Interviewer: How does a small protein grip a surface where exposed aromatic rings, which favor nonpolar company, sit among charged groups that need water or a polar partner? That is the problem posed by this site on a nitroreductase family deazaflavin-dependent oxidoreductase from a Deltaproteobacteria bacterium.

The target sequence is: MTLELDDRESLMRASYIRLTATGRKTGERRTVELSFAVKGNEILCLAGDGGKVQWYQNLLSDPKVSIRVGNISLRGRAVKRISHPKKLAREILALFREKYGAAYVRDWYQGTDRAPVRIKVLGRKLD

Our 74-residue starting minibinder is: DLIEKTYYLVVEVDGEKIPIKAIVTLSKETGSVYRVKIFYEDILIASANLIPPVDVSESELKKILKNIAKRALE

Designer: All structures and binding outcomes here are computational estimates, not measurements. Each variant is compared with the parent sequence, meaning the best design so far.

Interviewer: True or false: I51Y+V54Y changes predicted binding very little.

Designer: False; it deteriorates. In a binder loop, Ile51 grazes target Ser15 and Tyr104, while Val54 rests against Tyr104 and Trp108. The tyrosines may crowd this spot, but no reliable pose emerges to show it.

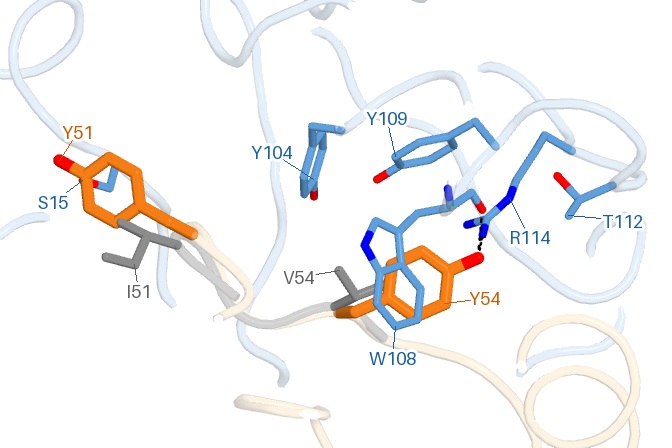
I51Y+V54Y near target Tyr104 and Trp108, with old side chains gray, new ones orange and target residues blue. Throughout, dashed lines are the polar contacts of just the one model drawn; some don't hold up in repeat predictions, and the text doesn't count them.

Interviewer: Say whether S57V raises binding.

Designer: It doesn't; predicted binding is flat. Serine and valine both lie against target Asp49 from this loop position, so the hydroxyl seems dispensable.

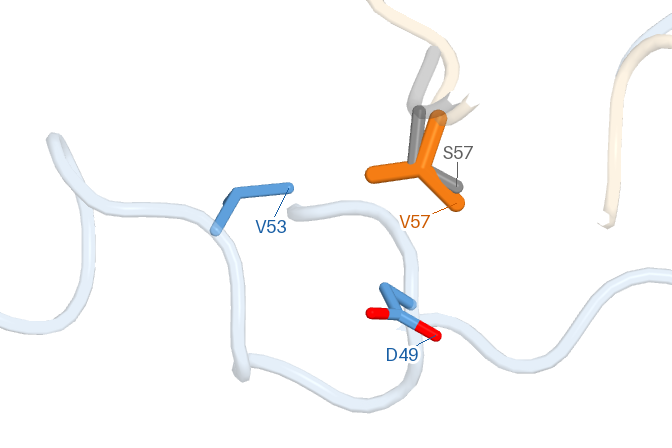
S57V beside target Asp49 and Val53.

Interviewer: What happens with V36D?

Designer: Binding likely stays put. Aspartate in the binder's third strand touches target Trp108 as valine does. A charge is an unlikely partner for that ring, so perhaps it remains partly in water.

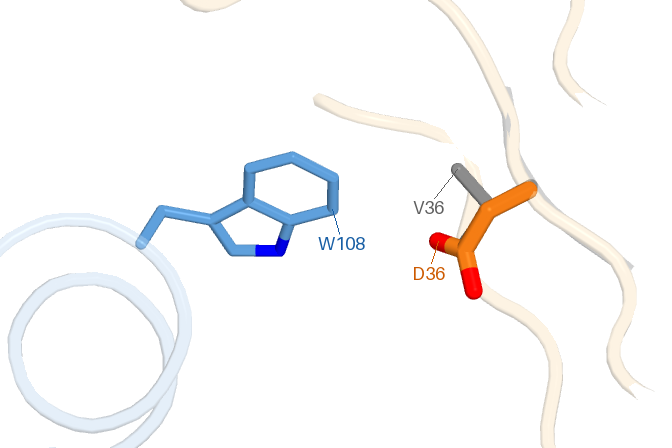
V36D beside target Trp108.

Interviewer: Does I51A+E60I leave binding much the same?

Designer: No, it is predicted to deteriorate. Alanine shortens the binder's loop residue, and isoleucine replaces helical Glu60, which hydrogen-bonds to the backbone of target Asp49 despite their like charges. With the pose uncertain, I can't separate the effects.

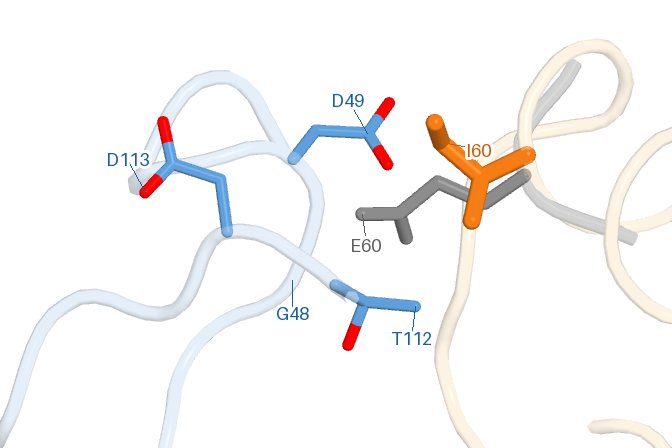
E60I near target Gly48, Asp49, Thr112 and Asp113.

Interviewer: Does Y34R raise binding?

Designer: It does, in the prediction. In the third strand, tyrosine's hydrogen bond to target Glu33 becomes a salt bridge from arginine. Pairing opposite charges plausibly explains the gain, and Y34R enters the parent sequence.

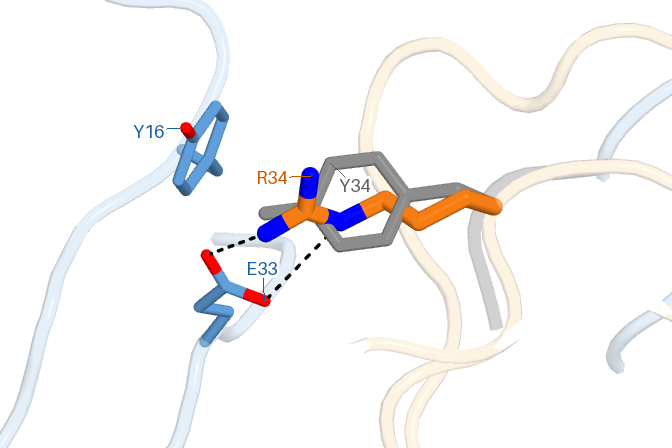
Y34R near target Tyr16 and Glu33.

Interviewer: What happens with S32G+P53L+E60N?

Designer: Binding likely goes down. Glycine removes the third strand's Ser32 hydrogen bond to target Glu33, and leucine loses the loop proline's packing on target Tyr16. The binder's Asn60 still hydrogen-bonds to target Asp49, but apparently cannot compensate.

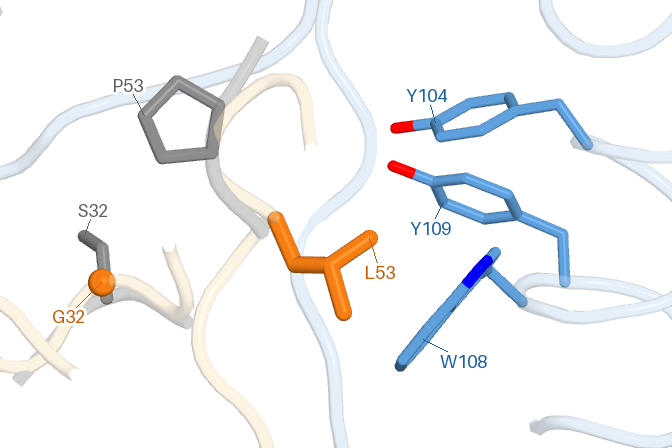
P53L+S32G with target Tyr104, Trp108 and Tyr109, the old binder overlaid on the new pose.

Interviewer: True or false: P52M+I68H makes little difference.

Designer: False; predicted binding deteriorates. The binder's loop Pro52 nestles among target Tyr16, Ser35, Tyr100 and Tyr104, whereas methionine reaches only the last two. In the helix, histidine keeps isoleucine's contact with target Asp107 but loses Trp108. Reduced aromatic packing could explain the drop.

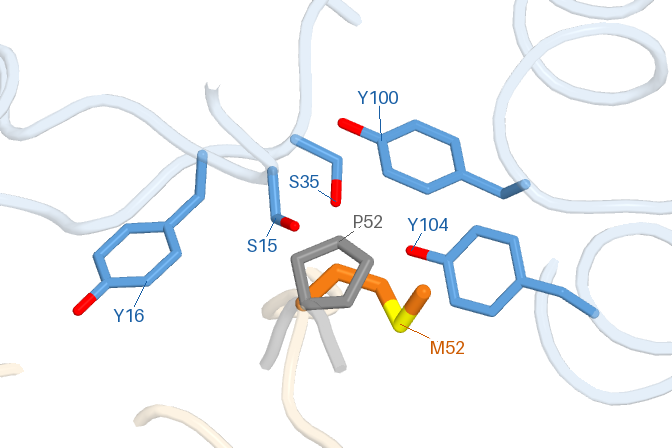
P52M among target Tyr16, Ser35, Tyr100 and Tyr104.

Interviewer: Say whether K28E+I64L raises binding.

Designer: It does, as modelled, and both edits carry forward. Binder loop position 28 has no lasting target contact either way, and helical Leu64 meets target Trp108 and Thr112 just as isoleucine does. Leucine may fit better, but the contacts don't settle it.

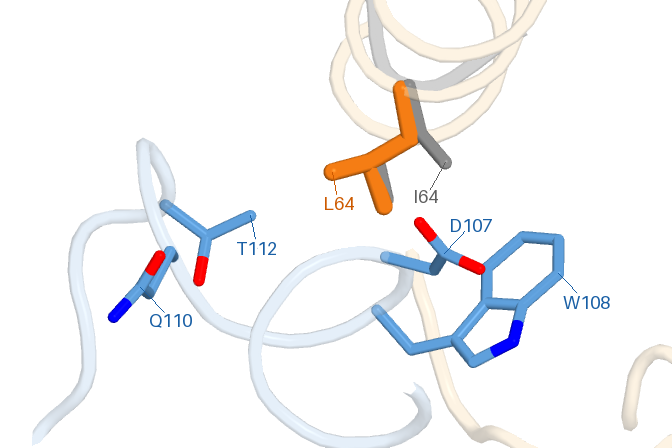
I64L beside target Trp108 and Thr112.

Interviewer: What becomes of binding with R34H+L64P?

Designer: It likely falls sharply. Histidine loses the binder's salt bridge to target Glu33. Proline keeps target Trp108 but loses Thr112 and, lacking a backbone NH, may distort the helix.

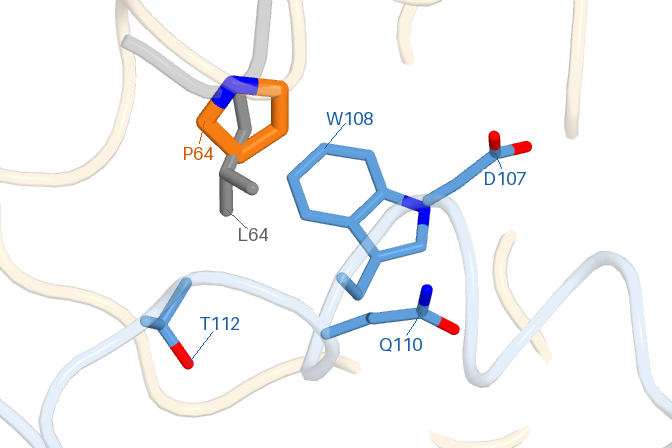
L64P near target Trp108 and Thr112.

Interviewer: Is T30R+R34K roughly neutral?

Designer: No, predicted binding deteriorates greatly, with no dependable pose. Both the binder's loop Thr30 and its Arg34 engage target Glu33. The replacements are positive, which suggests that charge alone cannot substitute for suitable size and hydrogen-bond geometry.

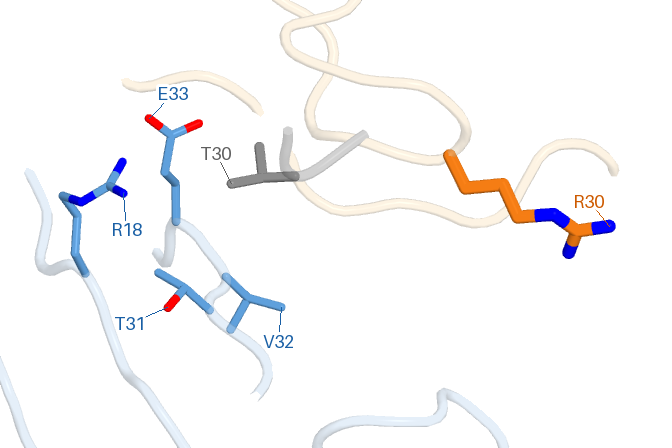
T30R near target Arg18, Val32 and Glu33, with the variant overlaid on the earlier pose.

Interviewer: Does S32E+L64F+R71Y raise binding?

Designer: It doesn't; it lowers the prediction steeply, and the pose is unresolved. Glutamate puts a like charge where the binder meets target Glu33, phenylalanine adds bulk where it meets Trp108, and tyrosine removes helical Arg71's salt bridge to target Asp107. Any could contribute.

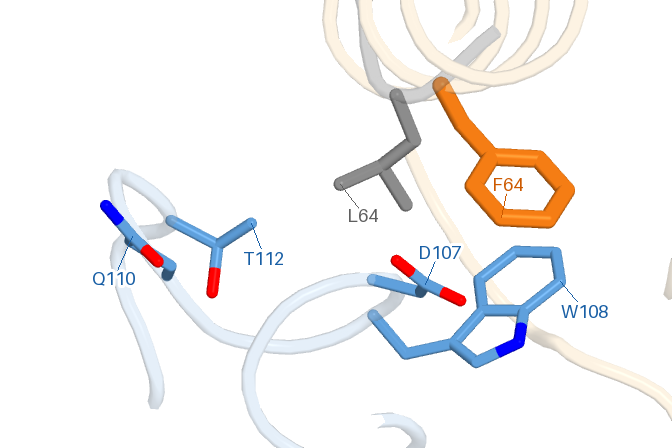
L64F near target Asp107, Trp108 and Thr112.

Interviewer: What happens with L64N?

Designer: Binding likely stays put. Asparagine keeps target Trp108 and loses Thr112, while binder Leu61 regains contact with Trp108. This helix position evidently need not be hydrophobic.

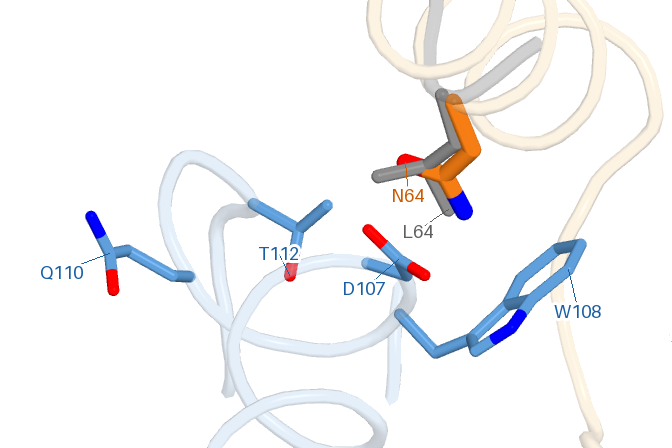
L64N near target Trp108 and Thr112.

Interviewer: True or false: L50M+E60L changes binding very little.

Designer: True, by prediction. Methionine loses the loop leucine's contact with target Trp108. Leu60 keeps target Thr112 but gives up backbone hydrogen bonds to Asp49 and Asp113. Relief of charge repulsion, and binder Ile51 settling against target Tyr104 and Trp108, may offset those losses.

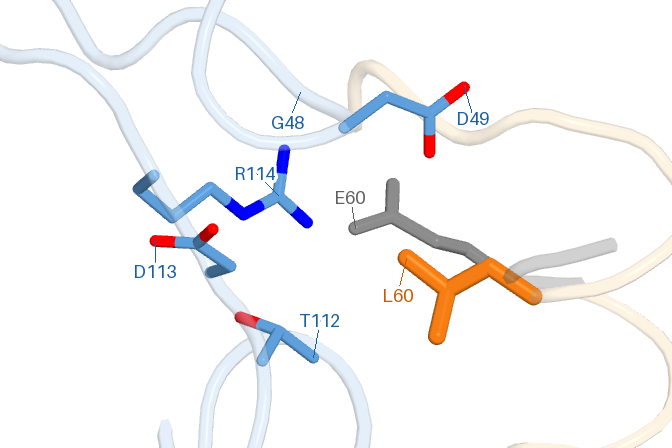
E60L near target Asp49, Thr112 and Asp113.

Interviewer: Say whether K37E+A48K raises binding.

Designer: It does, computationally, and both join the parent sequence. Strand position 37 stays clear of the target. In the binder's loop, Ala48 only brushes target Trp108, whereas lysine lies against it and forms a salt bridge with Asp107. That may outweigh repulsion from target Arg106, though neither edit is isolated.

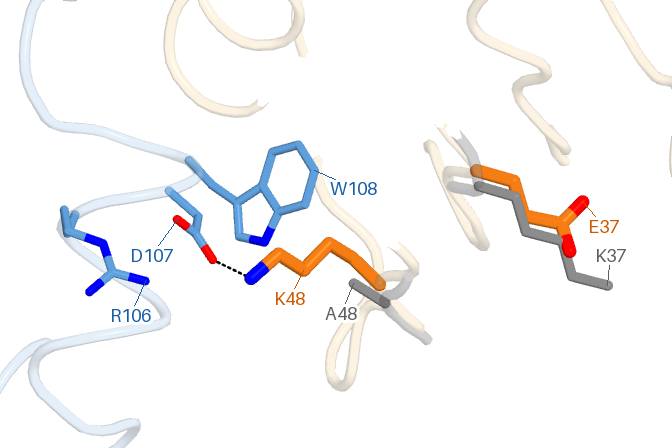
A48K+K37E with target Arg106, Asp107 and Trp108.

Interviewer: What happens with V10I?

Designer: Binding likely holds steady. Neither side chain reaches the target from the binder's first strand.

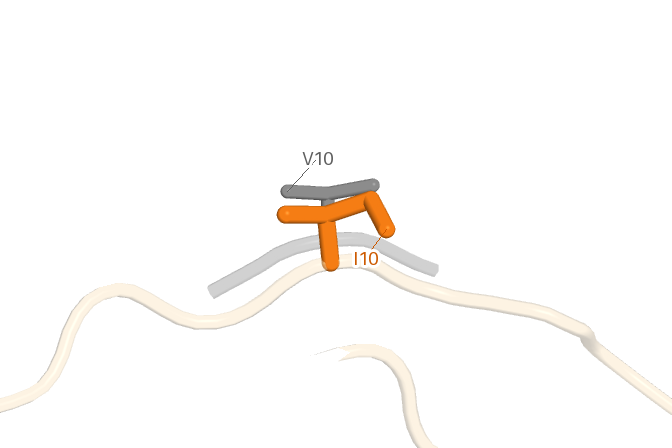
V10I, with no target residue near enough to draw.

Interviewer: Does P53F leave binding about the same?

Designer: No, predicted binding deteriorates. The binder's proline leans on target Tyr16, while phenylalanine contacts Trp108 instead. This single edit suggests the loop benefits from proline's rigidity or its fit against Tyr16.

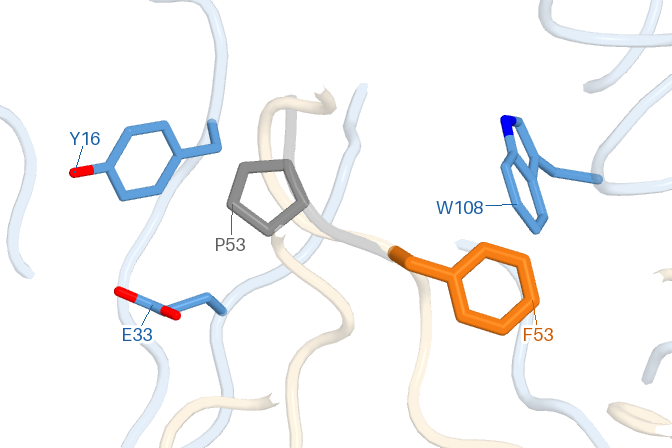
P53F with target Tyr16, Glu33 and Trp108.

Interviewer: Does D14N+K48P+I51S raise binding?

Designer: It is predicted to, and all three loop edits are kept. Pro48 retains target Trp108, shedding both the Asp107 salt bridge and the Arg106 repulsion, and binder Asn49 gains a backbone hydrogen bond to Trp108. Asn14 makes no steady contact and Ser51 only skims the target. A better-shaped loop is plausible, but the credit can't be divided.

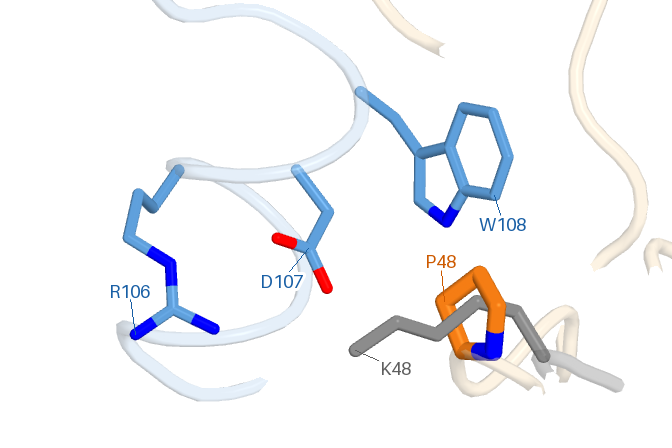
K48P near target Arg106, Asp107 and Trp108.

Interviewer: What happens with L50E+V56L+L64Q?

Designer: Binding likely drops a long way. In the binder's loop, Glu50 loses target Trp108, while Leu56 presses on a ring that valine only grazes. Gln64 keeps its packing and adds hydrogen bonds to the backbone of target Asp107 and Gln110. Extra contacts are evidently no guarantee, and they leave the drop largely unexplained.

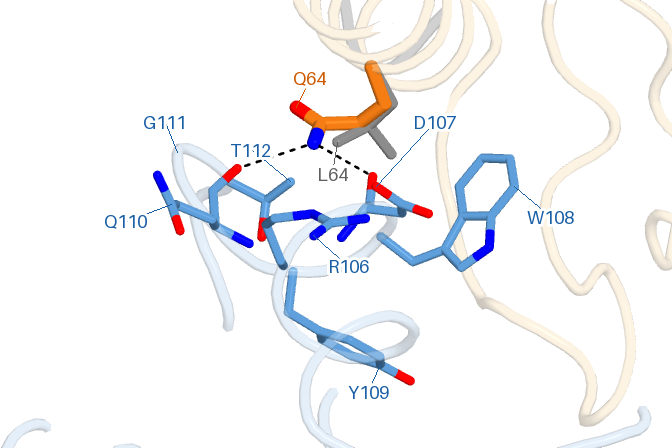
L64Q among target Asp107, Trp108, Gln110 and Thr112.

Interviewer: True or false: I43S+P48A+L64I changes binding very little.

Designer: False; predicted binding deteriorates badly. Alanine loses target Trp108, and binder Asn49's hydrogen bond to it disappears, while Ile64 keeps leucine's contacts. Position 43, in the fourth strand, is off the interface, but serine there might weaken the fold.

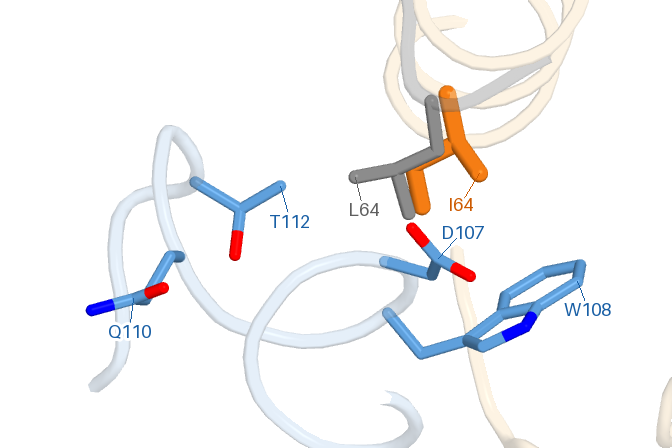
L64I beside target Trp108 and Thr112.

Interviewer: Which design comes out best overall?

Designer: The one carrying D14N+K28E+Y34R+K37E+A48P+I51S+I64L. It is predicted to bind far better than the start, with a confidently modelled interface.

Its sequence is: DLIEKTYYLVVEVNGEKIPIKAIVTLSEETGSVRRVEIFYEDILIASPNLSPPVDVSESELKKLLKNIAKRALE

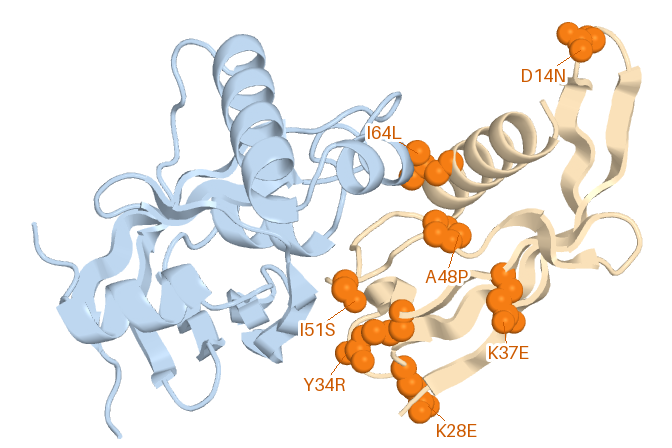
The final complex, with the target pale blue, the binder pale orange and side chains that differ from the start as orange spheres.

Interviewer: So what does this target want from a binder?

Designer: The predictions favor a polar grip on target Glu33, using binder Thr30, Ser32 and especially Arg34, the only gain traced to a single edit. They favor compact loop residues against the target's aromatics: Pro52 on Tyr16, Tyr100 and Tyr104, Pro53 on Tyr16, and Val54 on Tyr104 and Trp108.

Target Trp108 is also surrounded by binder Val36, Pro48, Leu50, Leu64 and Ile68, though position 36 tolerates aspartate and 64 asparagine. At the edges, binder Glu29 and Arg71 pair with target Arg18 and Asp107.

The predictions argue against a bulky ring at binder position 53. More tentatively, since those edits come in groups, they disfavor disturbing the partners of target Glu33, enlarging binder positions 52 and 54, or putting proline or phenylalanine at 64.